# Side-chain edits in a minibinder against a cAMP-binding protein from Rhodospirillales

Target, the cAMP-binding protein: MSDTAGTPGLQRVFPRGTVIFKEGDTGHEAYLLQQGTVRIFKTTAGRKITIGRVWPFQVFGEMALLDDSPRMATALVDDDATCLVLTKEAIRTMMDQAPPGLNTLIQSLLATIRELGDDLADARSSLADHGVE

Starting binder: QQPLPSGGQLLPLMLFLFIILNQLFRLFKLLFMLRRRRRRRSGGEEEEEEEEEEEEQEEMREFQREMMKEFMELLRRLEEEEEEEEEEERR

All structures and binding effects described here were computed, and none was measured.

## Step 1. Met33Thr/Leu34Ala

Met33Thr/Leu34Ala was evaluated on the starting design and was predicted to bind far more weakly. In the binder's first helix, Met33 had rested on target Leu120, and Leu34 on target Leu116, Asp119 and Leu120. The variant had no reliable bound structure. Shortening both side chains probably uncovered this largely hydrophobic patch, and the starting design remained the incumbent.

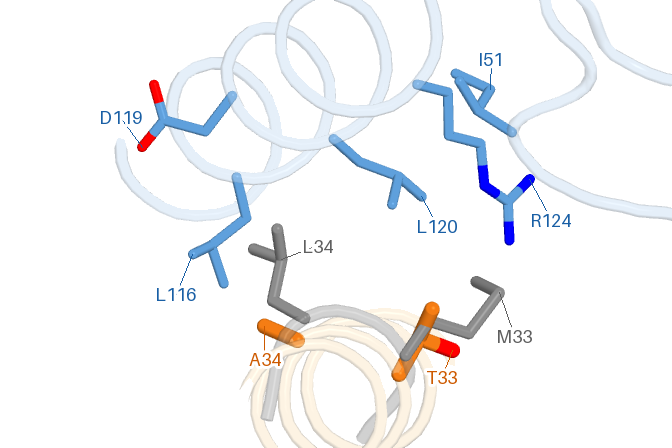
Met33Thr/Leu34Ala near target Leu116, Asp119 and Leu120, with old side chains gray, new ones orange and target residues blue. Throughout, dashed lines are the polar contacts of just the one model drawn; the text counts only contacts that most of the models share.

## Step 2. Phe16Arg

Following Phe16Arg, the complex showed severely impaired predicted binding. Phe16, earlier in the same helix, had lain against target Met94, Met95, Ala98, Leu102 and Ile106. The variant could not be placed with confidence, plausibly because these nonpolar residues offered nothing to compensate a buried charge.

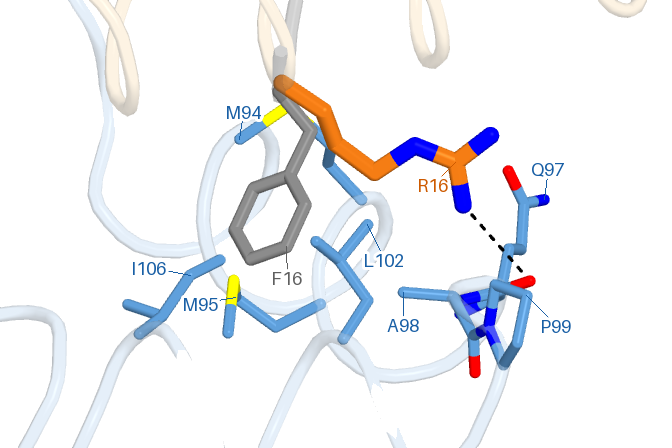
Phe16Arg among target Met94, Met95, Ala98, Leu102 and Ile106.

## Step 3. Leu24Phe/Met33Phe

Leu24Phe/Met33Phe was expected to leave the binder holding the target much less tightly. Leu24 had contacted target Leu109, and Met33 target Leu120, but no dependable complex emerged with the two rings. Although hydrophobic, phenylalanine may have been too bulky or rigid at either site.

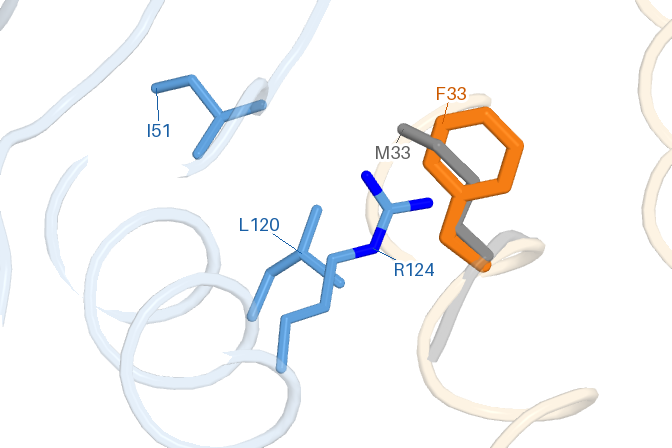
Met33Phe near target Ile51, Leu120 and Arg124.

## Step 4. Gln23Arg

The computed result for Gln23Arg was much weaker binding. Binder Gln23 had hydrogen-bonded to target Glu62 and lain against target Ile113. Arginine might have paired with the glutamate, yet the binding geometry became uncertain. The site perhaps lacked room for a longer, charged group, particularly with binder Arg26 already engaging Glu62.

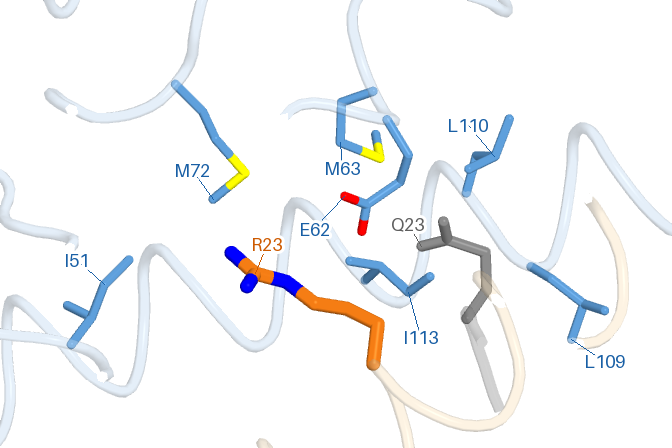
Gln23Arg near target Glu62, Met63 and Ile113.

## Step 5. Phe16Arg/Arg37Ala

Evaluated together, Phe16Arg/Arg37Ala bound more weakly than the incumbent in the prediction. Arg16 hydrogen-bonded to the backbone of target Gln97 but missed target Met95 and Ile106, which phenylalanine had reached. Ala37 gave up a hydrogen bond to the backbone of target Ala123, and binder Gln23 lost its bond to target Glu62. The decline was smaller than with Phe16Arg alone, suggesting that the alanine had softened it.

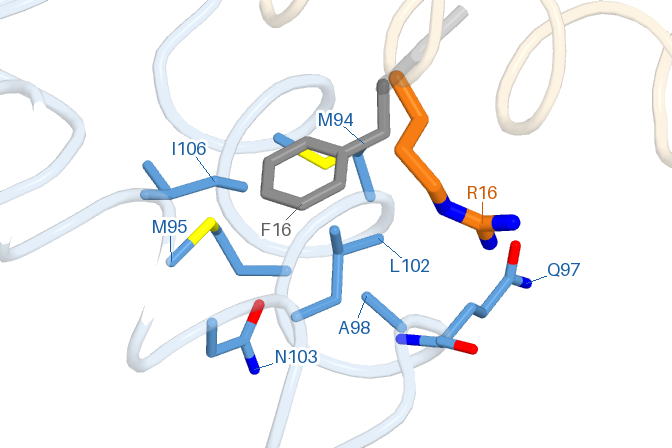
Phe16Arg beside target Met94, Gln97, Ala98 and Leu102.

## Step 6. Gln23Asn/Arg26Leu

After Gln23Asn/Arg26Leu, modelled binding was greatly impaired, and no trustworthy complex was obtained. Both original residues had engaged target Glu62, Gln23 by a hydrogen bond and Arg26 by a salt bridge; Arg26 had also bonded to the backbone of target Val59. A shorter amide and a nonpolar leucine probably left the carboxylate without adequate partners.

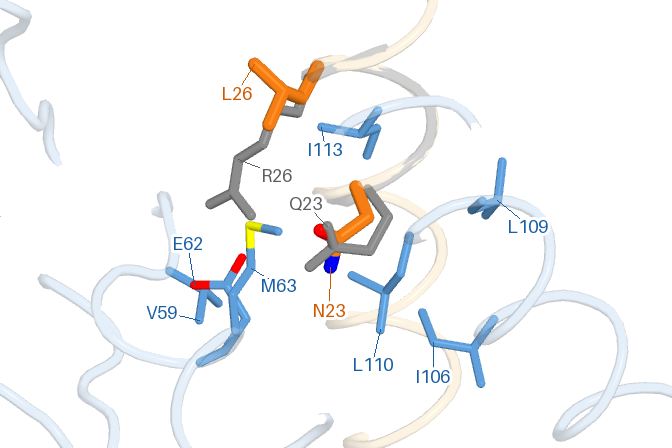
Gln23Asn/Arg26Leu around target Val59, Glu62, Met63 and Ile113.

## Step 7. Pro12His/Arg26Lys

With Pro12His/Arg26Lys, the binder was predicted to hold the target more tightly, and this variant became the incumbent. His12 added a hydrogen bond to target Gln97, which proline had merely touched. Lys26 lost the bond to the target's Val59 backbone but kept the Glu62 salt bridge and the packing against Met63 and Ile113. The new hydrogen bond and removal of a helical proline were plausible benefits, although neither edit was tested alone.

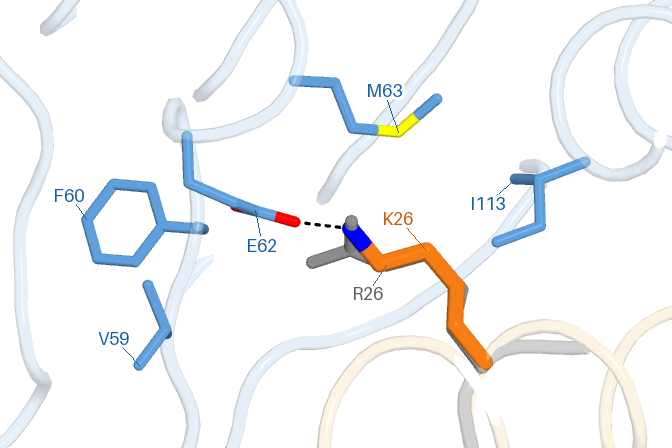
Arg26Lys beside target Val59, Glu62, Met63 and Ile113.

## Step 8. Phe16Ala

For Phe16Ala, the calculation gave weaker binding. Alanine reached only target Met94, abandoning Met95, Ala98, Leu102, Asn103 and Ile106. The hydrogen bonds of binder His12 and Gln23 also disappeared. Together with the arginine variants, this implied that position 16 needed bulk as well as nonpolar character.

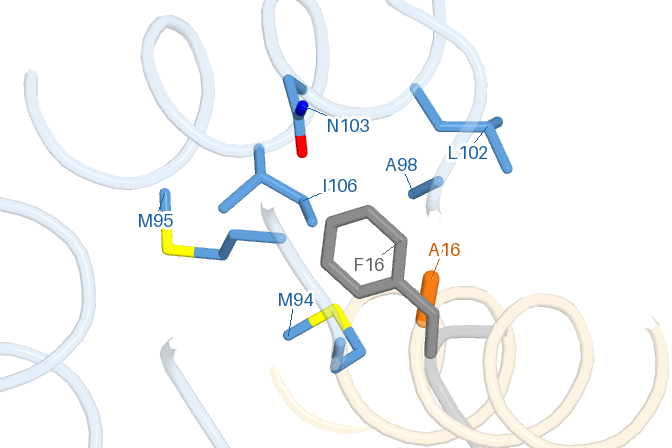
Phe16Ala near target Met94, Met95, Leu102 and Ile106.

## Step 9. Arg41Leu

On evaluation, Arg41Leu was predicted to bind about as strongly as the incumbent and was not kept. Arg41, far along the first helix, had made no persistent target contact. Leucine only grazed target Leu127, apparently too lightly to matter.

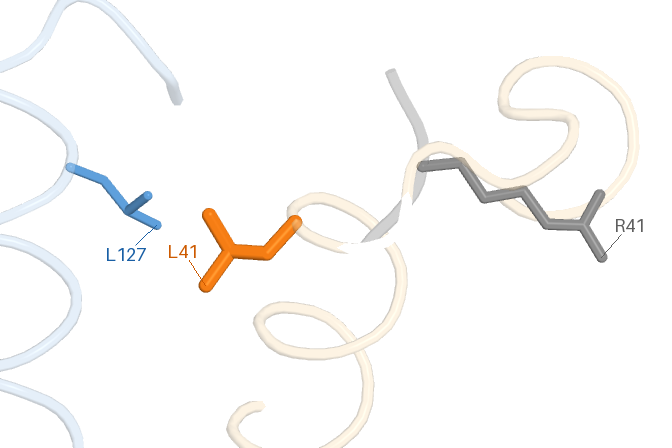
Arg41Leu near target Leu127, with the old binder superimposed on the new pose.

## Step 10. Gln9Asn/Ile20Leu

Following Gln9Asn/Ile20Leu, computed binding was essentially unchanged, so the incumbent stood. Either amide at position 9 merely brushed target Gln97. Ile20 had met target Leu102 and Leu105, whereas Leu20 met Leu105, Ile106 and Leu109; binder Leu27 meanwhile lost target Thr112. One set of hydrophobic contacts seemed to have replaced another of similar value.

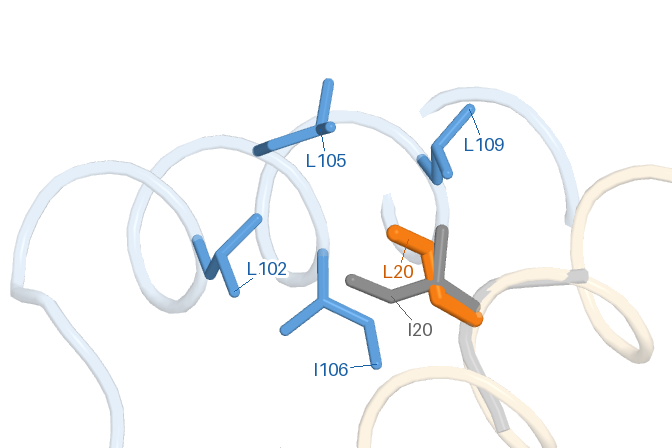
Ile20Leu against target Leu102, Leu105, Ile106 and Leu109.

## Step 11. Arg61Leu

Arg61Leu probably left the binder less tightly attached, according to the prediction. Position 61, in the binder's second helix, lay against Trp55 in a target loop both before and after the edit, so the contacts did not explain the decline. A favorable interaction between the arginine's charge and the aromatic ring may have been lost.

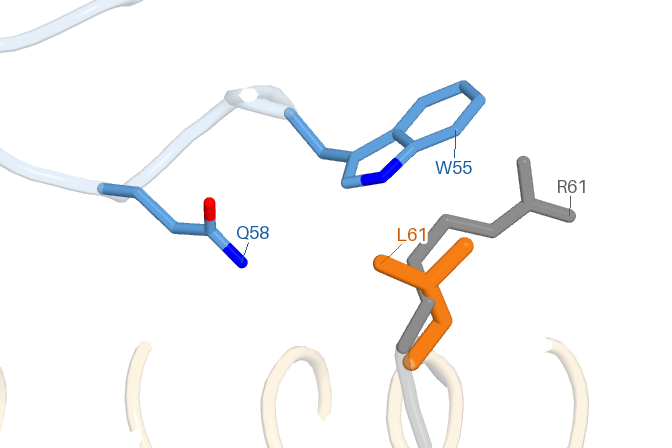
Arg61Leu beside target Trp55 and Gln58.

## Step 12. Leu34Glu/Arg61His

The computation for Leu34Glu/Arg61His indicated weaker binding. Glu34 retained none of leucine's steady contacts with target Leu116, Asp119 and Leu120, consistent with an acid being ill suited to two leucines and another acid. His61 still touched target Trp55, but so had the unfavorable leucine in step 11, and either edit could have contributed.

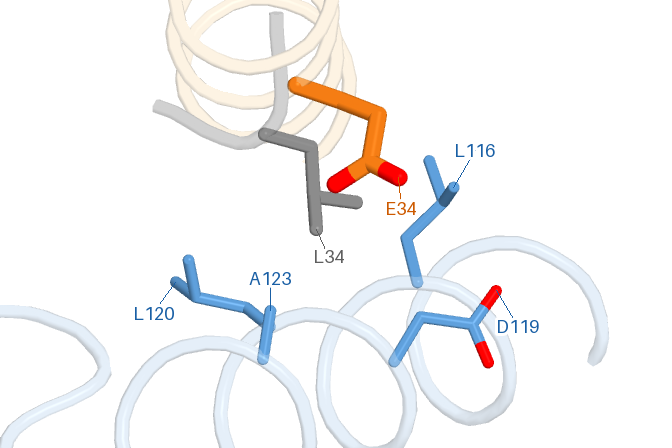
Leu34Glu near target Leu116, Asp119, Leu120 and Ala123.

## Step 13. Gln9Arg/Arg41Leu/Glu46Thr/Met60Leu

Evaluated as a set, Gln9Arg/Arg41Leu/Glu46Thr/Met60Leu was predicted to bind more strongly and became the incumbent. Leu41 now sat against target Leu127. Arg9, like the glutamine before it, scarcely reached target Gln97, while binder positions 46, in a loop, and 60, in the second helix, stayed without steady target contacts. Because Arg41Leu alone had been neutral, the gain could not be assigned to it; the others may have acted indirectly.

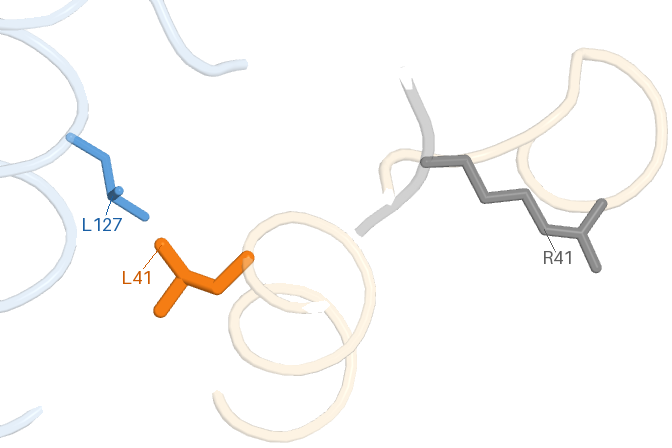
Arg41Leu beside target Leu127, with the old binder superimposed on the new pose.

## Step 14. Phe18Met

After Phe18Met, the complex showed about the same modelled binding. Phe18, in the first helix, had covered the target's strand residues Leu32 and Val59, whereas methionine only skimmed Val59. This ring therefore appeared less important than Phe16, though it stayed in the incumbent.

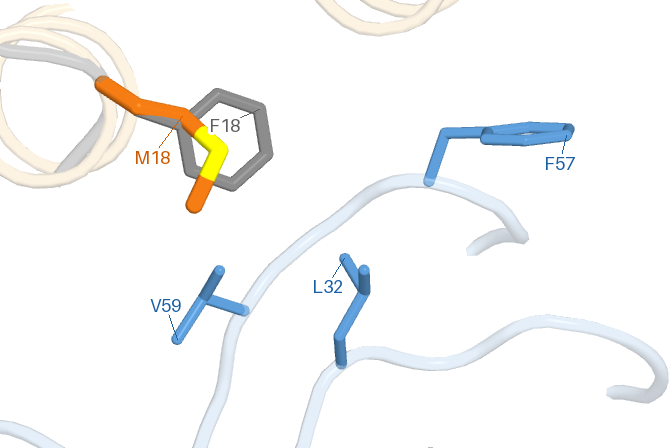
Phe18Met near target Leu32, Phe57 and Val59.

## Step 15. Lys69Phe/Arg76Asn

With Lys69Phe/Arg76Asn, the binder was expected to hold the target about as tightly, and the pair was not adopted. In the second helix, both lysine and phenylalanine at position 69 leaned on target Phe57, while neither residue at 76 made lasting target contact. An aromatic partner seemed to offer little beyond the lysine's hydrocarbon chain.

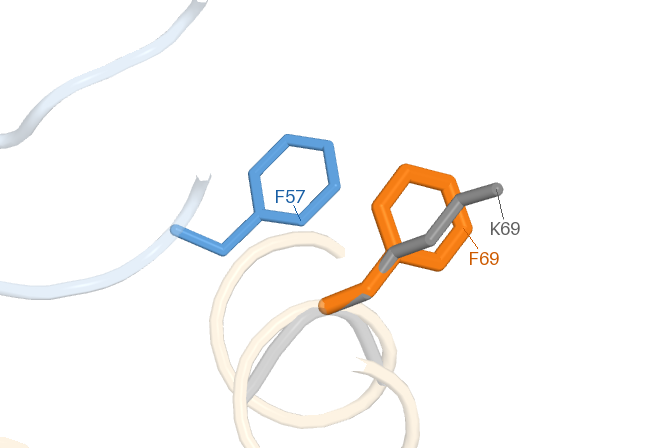
Lys69Phe against target Phe57.

## Step 16. Arg37Ala

The computed effect of Arg37Ala was tighter binding, and the edit was carried forward. In the incumbent, Arg37 had touched target Leu127 and hydrogen-bonded to the backbone of target Glu133, but had also pressed against the like-charged target Arg124. Alanine made only glancing contacts, while binder Arg40 gained target Leu127 and binder Leu41 gained target Ala123. Relief of repulsion and repacking by these neighbors probably outweighed the lost bond.

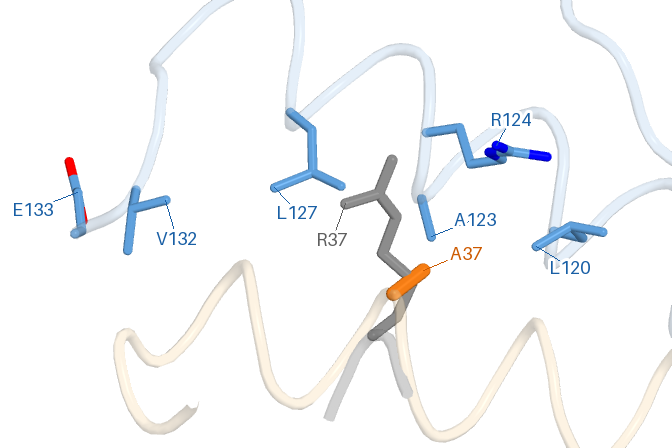
Arg37Ala near target Ala123, Arg124, Leu127 and Glu133.

## Step 17. Leu13Pro/Lys26Asp/Ala37Val/Arg65Ala

When Leu13Pro/Lys26Asp/Ala37Val/Arg65Ala was evaluated, its predicted binding fell far below the incumbent's. Asp26 replaced the salt bridge to target Glu62 with a like-charge encounter, and binder Gln23 lost its hydrogen bond there. Pro13, a potential helix breaker, lost slight contacts with target Pro99 and Leu102, and Ala65 no longer reached target Phe57. Val37 did pack against target Ala123, Arg124 and Leu127. The charge reversal was a likely cause but was not isolated.

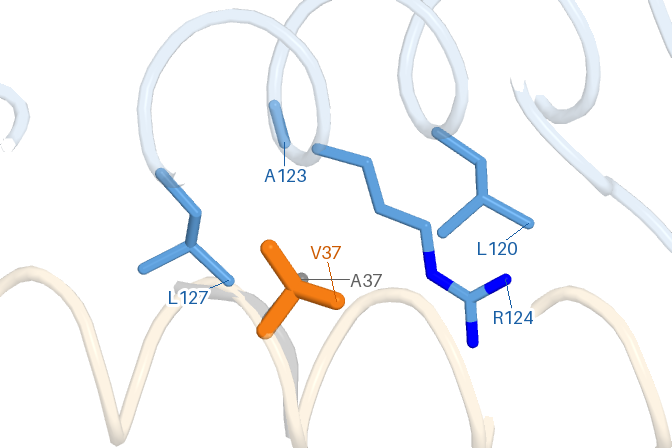
Ala37Val against target Ala123, Arg124 and Leu127.

## Step 18. Lys29Met/Met72Leu

Following Lys29Met/Met72Leu, the complex showed improved predicted binding, and both edits entered the incumbent. Met29, in the first helix, gave up lysine's hydrogen bond to target Gln58, as did the unedited binder Gln64. Leu72, in the second helix, kept target Leu32 but lost Phe57. These losses did not account for the gain, although they suggested that bonds to Gln58 were dispensable.

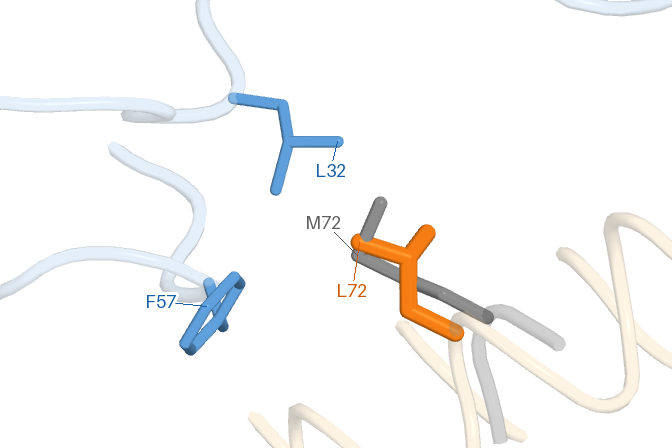
Met72Leu near target Leu32 and Phe57.

## Step 19. Gly8Ser

Gly8Ser was predicted to leave the binder holding the target about as tightly and was not retained. Both residues made only marginal contact with target Gln97, so the added hydroxyl apparently found little to do at this edge of the interface.

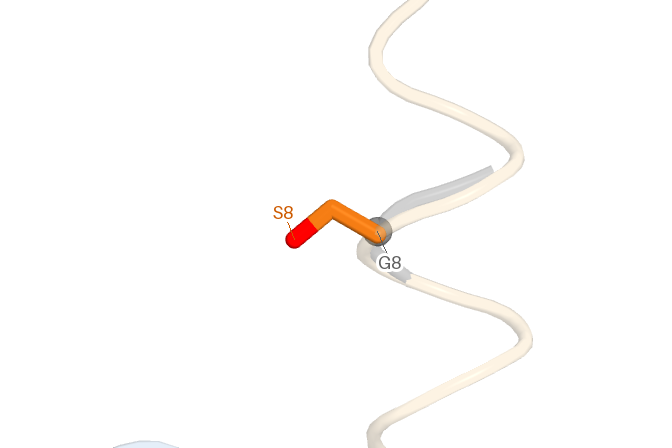
Gly8Ser, with no target residue close enough to be drawn.

## The resulting design and the target's preferences

The best design was that of step 18, with a confidently modelled interface and far stronger predicted binding than the start. It carried Gln9Arg/Pro12His/Arg26Lys/Lys29Met/Arg37Ala/Arg41Leu/Glu46Thr/Met60Leu/Met72Leu.

Final binder: QQPLPSGGRLLHLMLFLFIILNQLFKLFMLLFMLRRARRRLSGGETEEEEEEEEEEQEELREFQREMMKEFLELLRRLEEEEEEEEEEERR

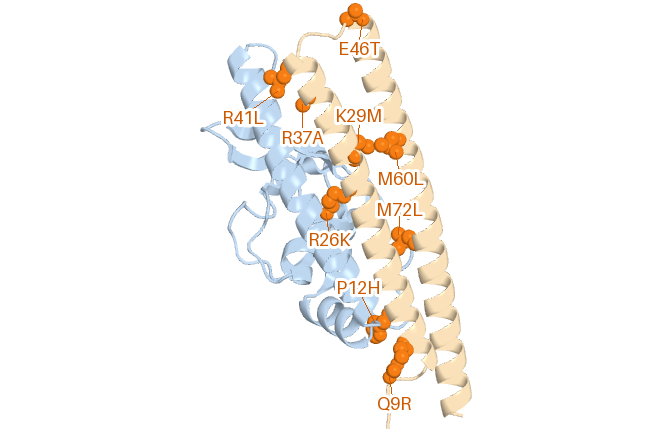
The whole final complex, with the target pale blue, the binder pale orange and side chains differing from the start as orange spheres.

The predictions favored a long binder helix with a hydrophobic face along the target's helical surface. Position 16 needed a large nonpolar side chain, here phenylalanine, against target Met94, Leu102 and Ile106. Binder positions 20, 24, 27, 30, 31, 33 and 34 continued with aliphatic side chains over target Leu105, Leu109, Ile113, Leu116 and Leu120. At the ends, the favored design placed His12 against target Gln97 and Leu41 against target Leu127, though both were adopted alongside other edits.

The main polar requirement appeared to be target Glu62, served by glutamine at binder position 23 and a positive residue at 26. Alanine was preferred to arginine at 37, beside target Arg124, and arginine to leucine at 61, against target Trp55. Positions 8, 18, 20 and 69 tolerated the replacements tried.

The predictions argued against charge or a small side chain at 16, and against arginine at 23. With less certainty, because the edits came in combination, they also disfavored losing the positive charge at 26, shortening 33 and 34, an acid at 34, aromatic rings at 24 and 33, and proline within the binding helix.